Side-chain replacements in a minibinder against Paenibacillus thioredoxin

The target was a Paenibacillus thioredoxin: MKRNLLIFGLALALAGLALFQHDRIDRNSSVYAAGRQELKVASPVPAFTLKGLDGGEYKVGGARDKPLMVNFWASWCGPCREEAPALKQVYDRYKGQFDLYAVNVTRGDELEAVKRFVNQAQFSFPVLLDTSGEAADAYRLLFVPTSFLIDRQGRLKEVIHVLPPDQLEDKIKRLIAS

The starting binder had 75 residues: MKKKFKKDGIEAFYGFNLESRTYAIFLNQADENGEQIILKDEDGEILEFDTEEELEKFAKENKLKLKPSSPLSRQ

The predicted pose of the binder on its target:
């Protein structure tokens, strides 16, 4: 049955579903998404500056000499705890070739619990404290853990949620080679 | 190929939604665009669970191999 009306009807239904889903996503995120900016692959990431647990200042955004992984996490987050050994292992293996900033979602977390988590996981990379939630908001953060892989030009290469250790390592190797 | 026999079903992971303060399930599978699949309902809404226990029950009932097995407790 070769009818343009059937094909046209199906296309309209699919377009309607896409528009409906898009509108609902915008509504659900309107409280948190000032400016309605989406992070897009190959686009510059939003800039921010945070203090680290070590007292230093760390800047994200713009060009850099090594690619960067920004990992958002919380000390009460079970999946974040399960991911922590893989983060440490991959960082220790490749640390001369990329940077990793572990950004704690400090709004809604306890600083002493953060310190205990970091000590138990033996993190060897900077831990940044997003106390105001500004970095999470700028990155449209919805889930923890979430990581943003950023190239040397400050452009977003990939968004990673939860992956097995071998897949995480493959993503980092690709980031380094990019 | 040495790790191929470790796959016994669809591995699943979960994360916490900071806006709705609920849990959601991520599959160890990618869609046709290479993005990790988040479980959604019939209407295309993300399946959300108020507690880890509800999420774990759903995963068991649907034969998802959930990881991690020890949510916010260290147990």
């Amino acid at each position: 049955m070769k009818r343009n009306l059937l094909i046209f009807g199906l296309a309209l239904a699919l377009a309607g579903l896409a528009l409906f889903q898009h509108d609902r996503i915008d509504r659900n995120s309107s409280v948190y998404a000032a400016g309605r900016q989406e992070l897009k692959v190959a686009s510059p990431v939003p800039a921010f500056t945070l203090k680290g647990l070590d007292g230093g200042e760390y800047k994200v955004g713009g060009a850099r000499d090594k690619p960067l992984m920004v990992n958002f996490w919380a000390s009460w987050c079970g999946p974040c705890r399960e991911e922590a050994p893989a983060l440490k292992q991959v960082y220790d293996r490749y640390k001369g070739q990329f940077d990793l900033y572990a950004v704690n979602v400090t709004r809604g977390d306890e600083l002493e619990a953060v310190k205990r988590f970091v000590n138990q996981a033996q993190f060897s990379f900077p831990v940044l404290l997003d106390t105001s939630g500004e970095a999470a908001d700028a990155y449209r953060l919805l889930f923890v853990p979430t990581s943003f892989l950023i190239d040397r030009q400050g452009r977003l290469k990939e968004v990673i949620h939860v992956l097995p250790p071998d897949q995480l390592e493959d993503k980092i190797k690709r980031l380094i080679a990019s | 190929m040495k790790k191929k026999f470790k796959k016994d079903g669809i591995e699943a992971f979960y994360g916490f939604n900071l806006e709705s303060r609920t849990y959601a399930i991520f599959l160890n599978q990618a869609d046709e665009n290479g993005e990790q699949i988040i479980l959604k309902d019939e209407d295309g809404e993300i399946l959300e669970f108020d507690t880890e226990e509800e999420l774990e029950k759903f995963a068991k009932e649907n034969k998802l191999k959930l990881k991690p097995s020890s949510p916010l407790s260290r147990q």

In the starting model, the binder's first strand and the following loop made backbone hydrogen bonds to target Leu142 and Val144. Several binder side chains gathered around target Phe143, while others reached target Trp76, Pro79 and the stretch from His161 to Gln167. All structures and binding changes here were computed, and none was measured in the lab. Each mutant was made from the best design so far, called the parent sequence, and compared with it.

The first mutant combined E35Y, in the third strand, with the loop replacement K67Y. Neither original residue had a steady target contact. Predicted affinity improved, and both replacements entered the parent sequence. In a shifted pose, Tyr35 lay against target Glu38 and Val159 and hydrogen-bonded to the backbone of target Leu39, while Tyr67 covered target Val162, Leu163 and Pro164. Either ring may have helped by burying surface that the charged residues had left open.

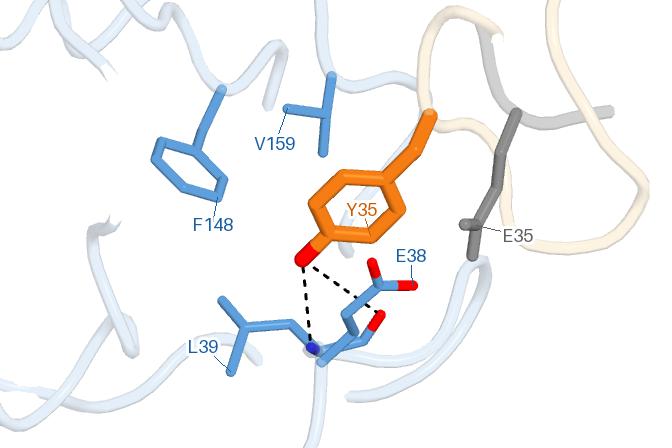
E35Y near target Glu38, Leu39 and Val159, with the old binder laid onto the new pose, the old side chain gray, the new one orange and target residues blue. Each close-up shows one of several predicted models, with close polar atoms joined by dashes; only those that persist from model to model count as bonds in the text.

Next came L18P with I46S. Binder Leu18 sat among target Trp76, Leu141, Leu142 and Val144, bonding backbone to backbone with Leu142, while binder Ile46 only grazed target Phe143. Modelled binding was far weaker than for the parent sequence, and no reliable pose emerged. Proline lacks an amide hydrogen and restricts the backbone, so it probably disrupted the pairing, although I46S may have contributed.

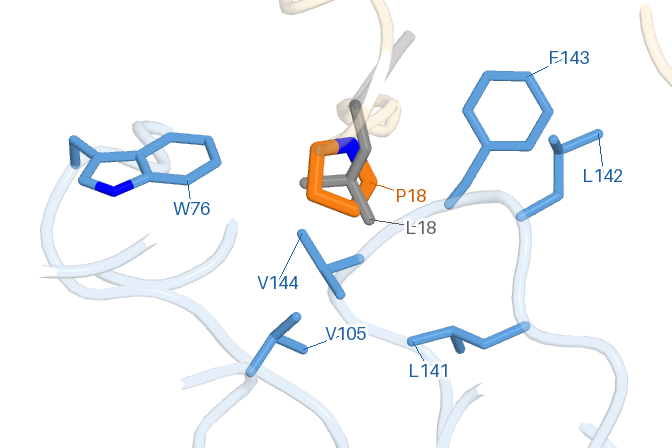
L18P with target Trp76, Leu141, Leu142 and Val144.

Y14N and Y35F changed the tyrosine resting on target Pro79 and the one contacting target Glu38, Leu39 and Val159. The interface was predicted to become weaker. Asn14 still met Pro79, but Phe35 kept only Val159. Losing the hydroxyl, and the bond to Leu39, is a plausible cause that cannot be separated from shrinking residue 14.

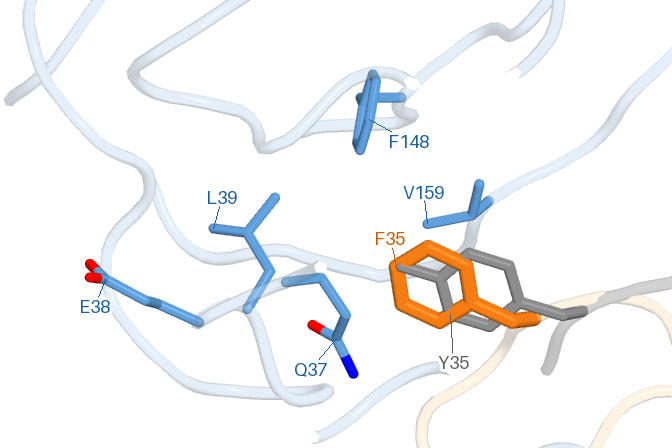
Y35F with target Glu38, Leu39 and Val159.

E11Q and Y67P replaced a glutamate hydrogen-bonded to target Gln167 and the ring over target Val162 to Pro164. In the prediction, the pair appeared neutral and was not kept. Neither new residue held a contact, but the binder shifted, bonding its Gln36 to the target Val162 backbone and its Ser70 backbone to target Glu82, which may have compensated.

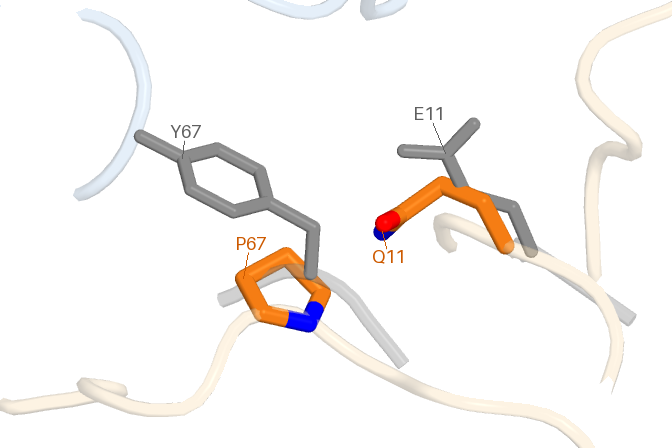
Y67P and E11Q, with the old binder laid onto the new pose.

G34I came with Q36L. Binder Gly34 shared a backbone hydrogen bond with target Val159, and binder Gln36 lay against target His161 and bonded to its backbone. Together they appeared to disfavor computed binding. Ile34 found no steady partner, Leu36 kept the packing without the bond, and binder Asn28 lost its bond to target Gln167. The missing hydrogen bonds probably mattered, as a leucine side chain cannot make any.

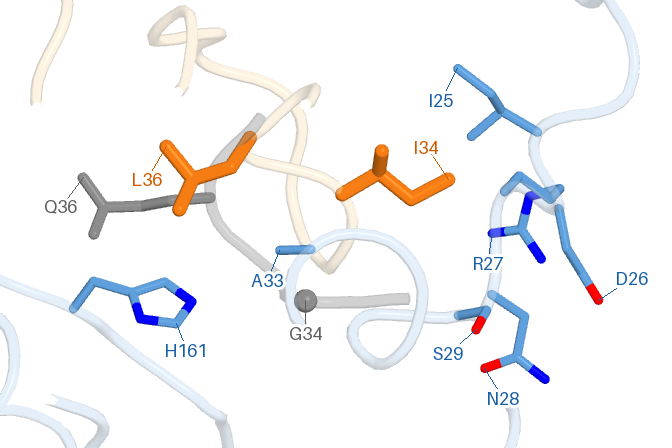
Q36L and G34I with target Ile25 to Ser29, Ala33 and His161.

E11H and L18W altered the glutamate bonded to target Gln167 and the leucine beside target Trp76. The binder was predicted to hold the target less firmly. Trp18 kept the backbone pairing and reached further, to target Val105, Arg107 and Ala136, but His11 made no steady contact, and binder Phe16 and Glu19 lost packing on target Val144 and Leu142, respectively. The bulky indole may have gained its contacts by displacing its neighbours.

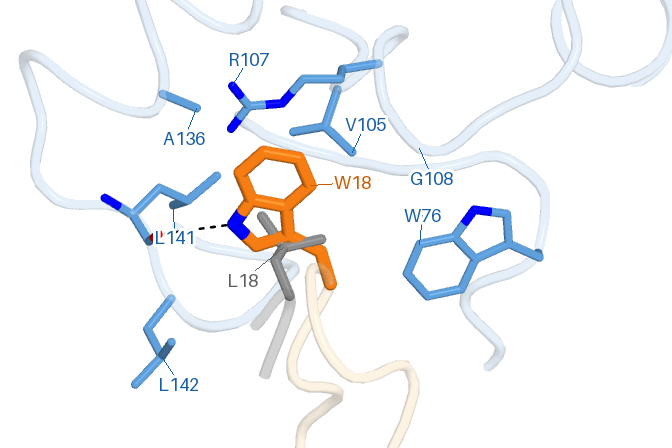
L18W with target Trp76, Val105, Arg107 and Leu141.

N17D and Y35I replaced an asparagine lying on target Leu142 and Phe143 and the tyrosine bonded to target Leu39. Computed affinity fell. Asp17 retained only Phe143, Ile35 merely brushed target Tyr32, and binder Glu19 came off Leu142. Both losing the tyrosine's reach and putting a charge beside a hydrophobic loop could have been costly.

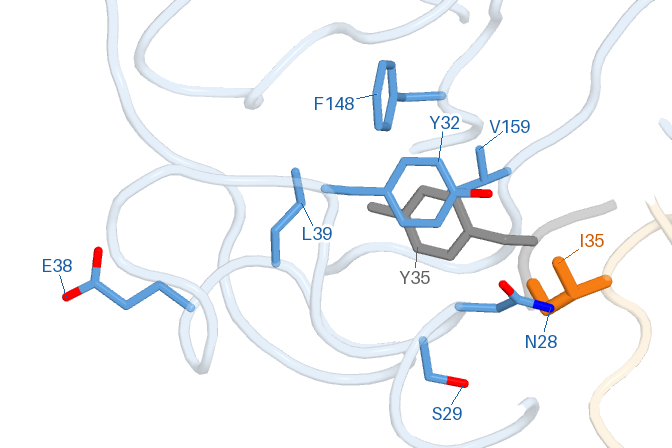
Y35I with target Tyr32, Glu38, Leu39 and Val159.

Y14T changed the ring on target Pro79, and E61W a helix residue with no steady contact. Expected binding was about the same as for the parent sequence, which stayed in place. Thr14 still touched Pro79, Trp61 remained unengaged, and binder Tyr67 slipped off target Leu163. The proline contact apparently did not require an aromatic ring.

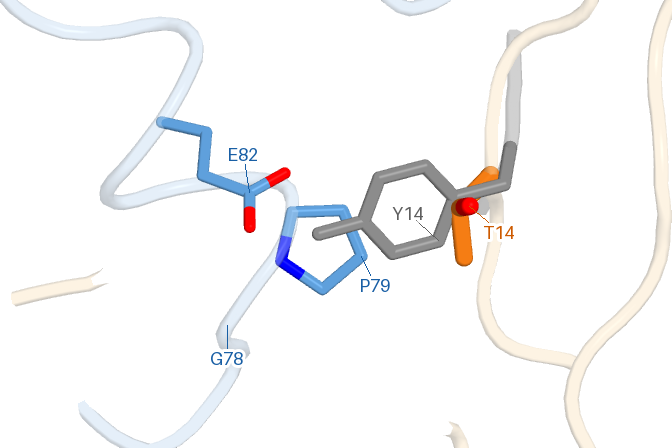
Y14T with target Gly78, Pro79 and Glu82.

F13M and N17R both fell in the first strand, where Phe13 covered target Val162 to Pro164 and Asn17 met target Leu142 and Phe143. The modelled interface became neither stronger nor weaker, and the parent sequence stood. Met13 gave up Pro164 and Arg17 gave up Leu142, while binder Tyr67 gained target Pro165. Flexible side chains seemed able to preserve enough of the packing.

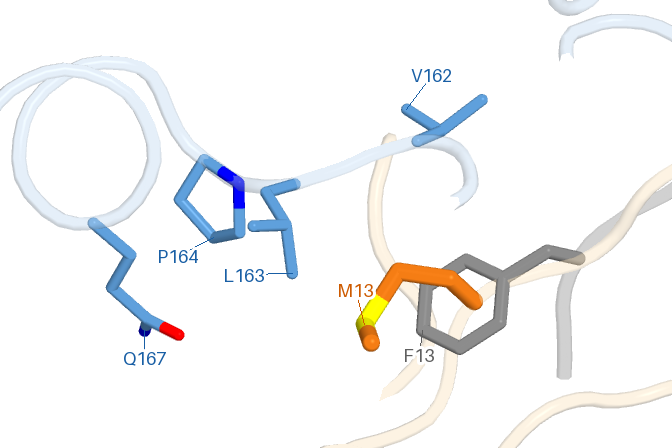
F13M with target Val162, Leu163 and Pro164.

N17L and Y35E again changed the asparagine on target Leu142 and Phe143, and returned the tyrosine on target Glu38 and Val159 to glutamate. The pair appeared to compromise predicted binding. Leu17 kept only Phe143, Glu35 scarcely reached target Arg36, and binder Phe16 traded packing on target Val144 for Cys77 and Pro79. Every mutant lacking Tyr35 had so far fared worse, suggesting that its ring and hydroxyl supported this pose.

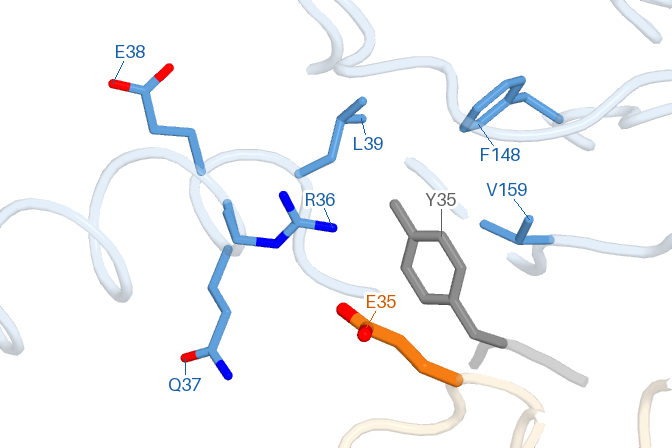
Y35E with target Arg36, Glu38 and Val159.

I37H and E52D involved an isoleucine without a steady partner and a helix glutamate that skimmed target Gly78 and Pro79. Taken together, they appeared binding-neutral in the model and were not retained. Neither new residue engaged the target, as would fit peripheral positions.

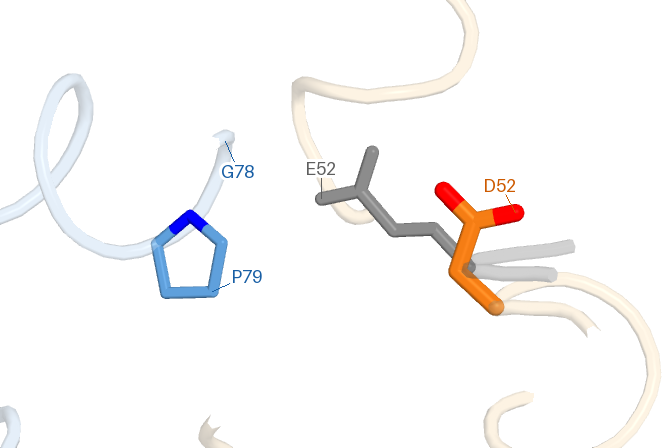
E52D with target Gly78 and Pro79.

N28S shortened a side chain bonded to target Gln167, while L64W enlarged one with no steady contact. The binder was predicted to hold the target about as firmly, and the parent sequence was unchanged. Ser28 only grazed target Leu163 and Gln167, Trp64 stayed free, and binder Glu11 also lost Gln167. A new bond from binder Gln36 to the target Val162 backbone may have offset this.

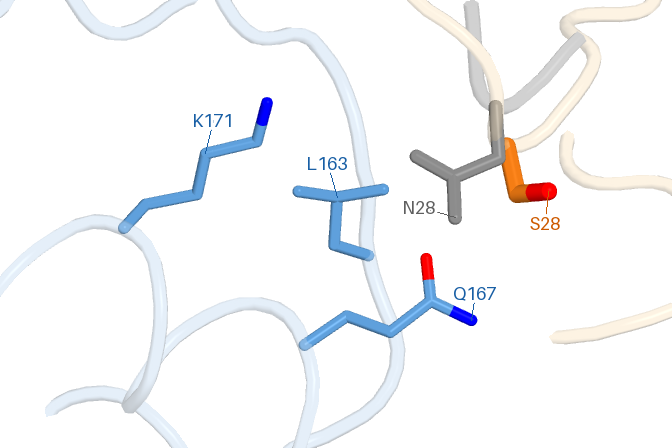
N28S with target Leu163, Gln167 and Lys171.

Y14L and Y67I put aliphatic side chains in place of the rings on target Pro79 and target Val162 to Pro164. Predicted affinity was reduced. Leu14 stayed on Pro79, whereas Ile67 lost contact. That loss is an incomplete explanation, since the mutant carrying Pro67 had tolerated it, but here no new hydrogen bonds appeared in return.

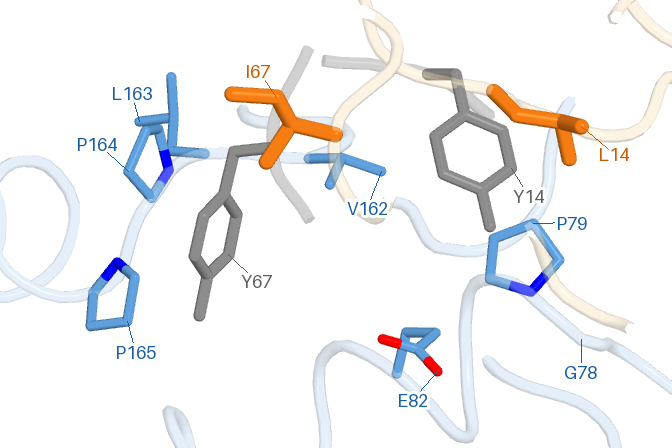
Y67I and Y14L with target Pro79 and Val162 to Pro165.

F13Q replaced the phenyl ring on target Val162 to Pro164, and K57E reversed a helix charge with no steady target contact. Computed binding was stronger, and this mutant became the parent sequence. Gln13 touched only Val162 and Glu57 made no contact, but binder Gln36 gained a bond to the Val162 backbone and binder Tyr67 reached target Pro165. A slimmer residue 13 may have let its neighbours settle, though an electrostatic effect of Glu57 is also possible.

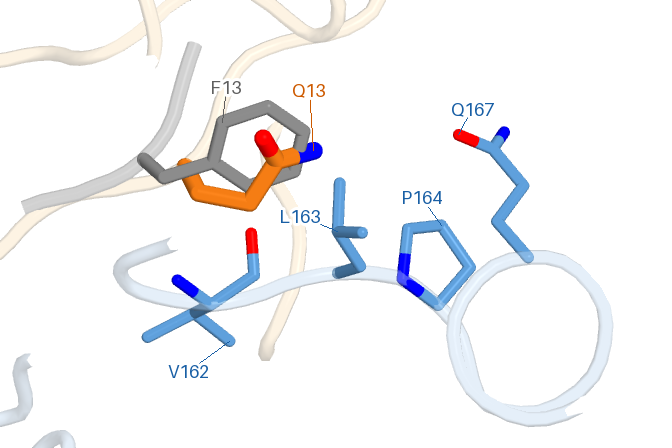
F13Q with target Val162, Leu163 and Pro164.

R21Q and G34V changed an arginine with no steady partner and the glycine paired with the target Val159 backbone. The interface was predicted to strengthen, and both replacements were carried forward. Binder Gln21 stayed unengaged, but the pose moved. Val34 packed against target Gln167 and bonded through its backbone to target Lys171, binder Asn33 engaged target Lys171 and Arg174, and binder Tyr35 lost its contacts. The loop seemed to have found a better seat on the target's terminal helix. Ile34 had not done so earlier, but it was larger and came with Q36L.

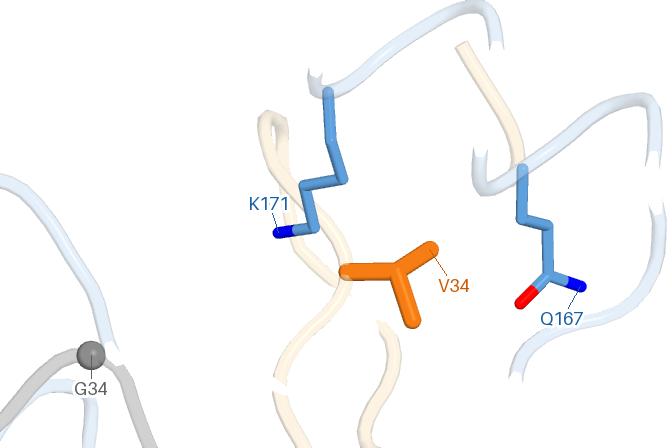
G34V with target Gln167 and Lys171, the old binder laid onto the new pose.

Q36V and I38T altered the third strand, where Gln36 bonded to the backbones of target His161 and Val162, and Ile38 leaned on target Phe143. The pair appeared to compromise modelled binding severely. Val36 only brushed target Val159 and His161, Thr38 lost contact, and the bonds from binder Asn28 and Asn33 to the target helix disappeared. Removing a polar anchor and hydrophobic cover together probably unseated the strand.

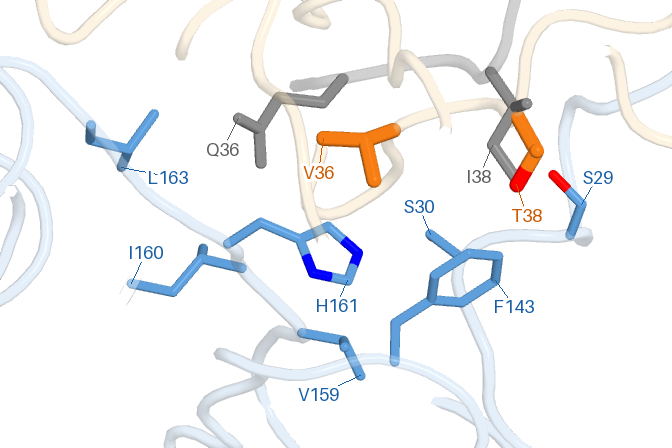
Q36V and I38T with target Phe143, Val159, His161 and Leu163.

V34L lengthened the residue contacting target Gln167 and Lys171, and E42I changed a loop residue without a steady contact. Jointly they appeared to disfavor predicted binding. Leu34 hardly reached Lys171, Ile42 remained free, and binder Asn33 let go of target Lys171 and Arg174. The compact valine probably fitted against the helix better.

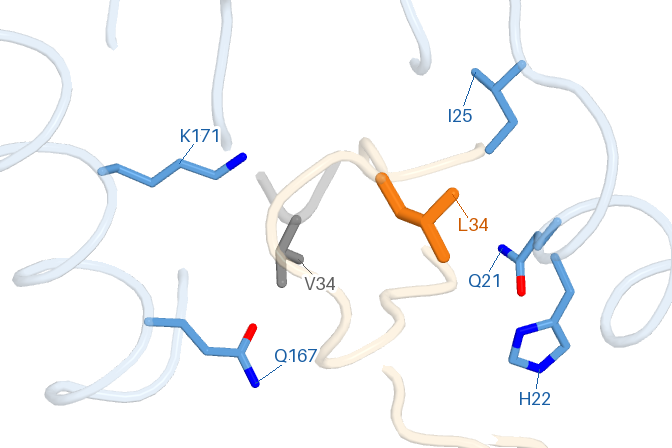
V34L with target His22, Gln167 and Lys171.

I10M and F26T replaced a loop residue with no steady contact and the second-strand ring lying on target Phe143 and His161. The binder was predicted to hold the target far less firmly. Met10 made no contact and Thr26 still touched both partners, while binder Gln13 lost target Leu163 and binder Asn33 lost target Lys171. These changes hardly explain so large a drop. Threonine may have left a cavity, or either replacement may have disturbed the binder's fold.

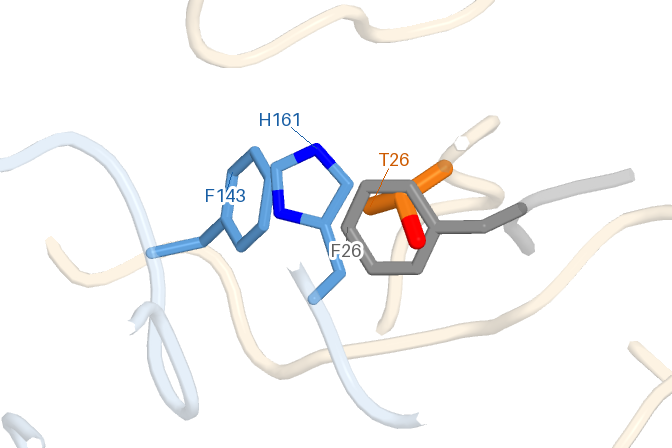
F26T with target Phe143 and His161.

The best design carried F13Q, R21Q, G34V, E35Y, K57E and K67Y. Its interface was modelled with confidence, and its predicted binding was far better than at the start.

Its sequence was: MKKKFKKDGIEAQYGFNLESQTYAIFLNQADENVYQIILKDEDGEILEFDTEEELEEFAKENKLKLYPSSPLSRQ

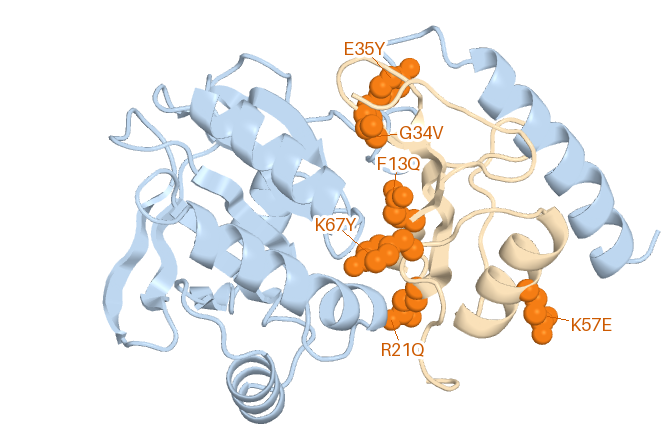
The final complex, with the target pale blue, the binder pale orange and side chains that differ from the start as orange spheres.

For this target, the predictions favor a binder whose Phe16 and Leu18 pair with the backbone of target Val144 and Leu142 while covering target Trp76. They favor hydrophobic cover for target Phe143 from binder Ala24, Phe26 and Ile38, and a glutamine at binder position 36 to bond with the backbone of target His161 and Val162. Binder Asn33 and a compact Val34 suit the target's terminal helix, and binder Tyr67 suits the nonpolar stretch from target Val162 to Pro165, though it was not indispensable. Binder Tyr35 seemed useful in the earlier pose but had no steady contact in the final one, and positions 13 and 14 did not need to be aromatic.

The predictions argue against proline or tryptophan at binder position 18, small polar residues at 26 or 38, leucine at 34 and aliphatic residues at 36. Each of these was tried alongside another replacement, so its individual cost remains an inference.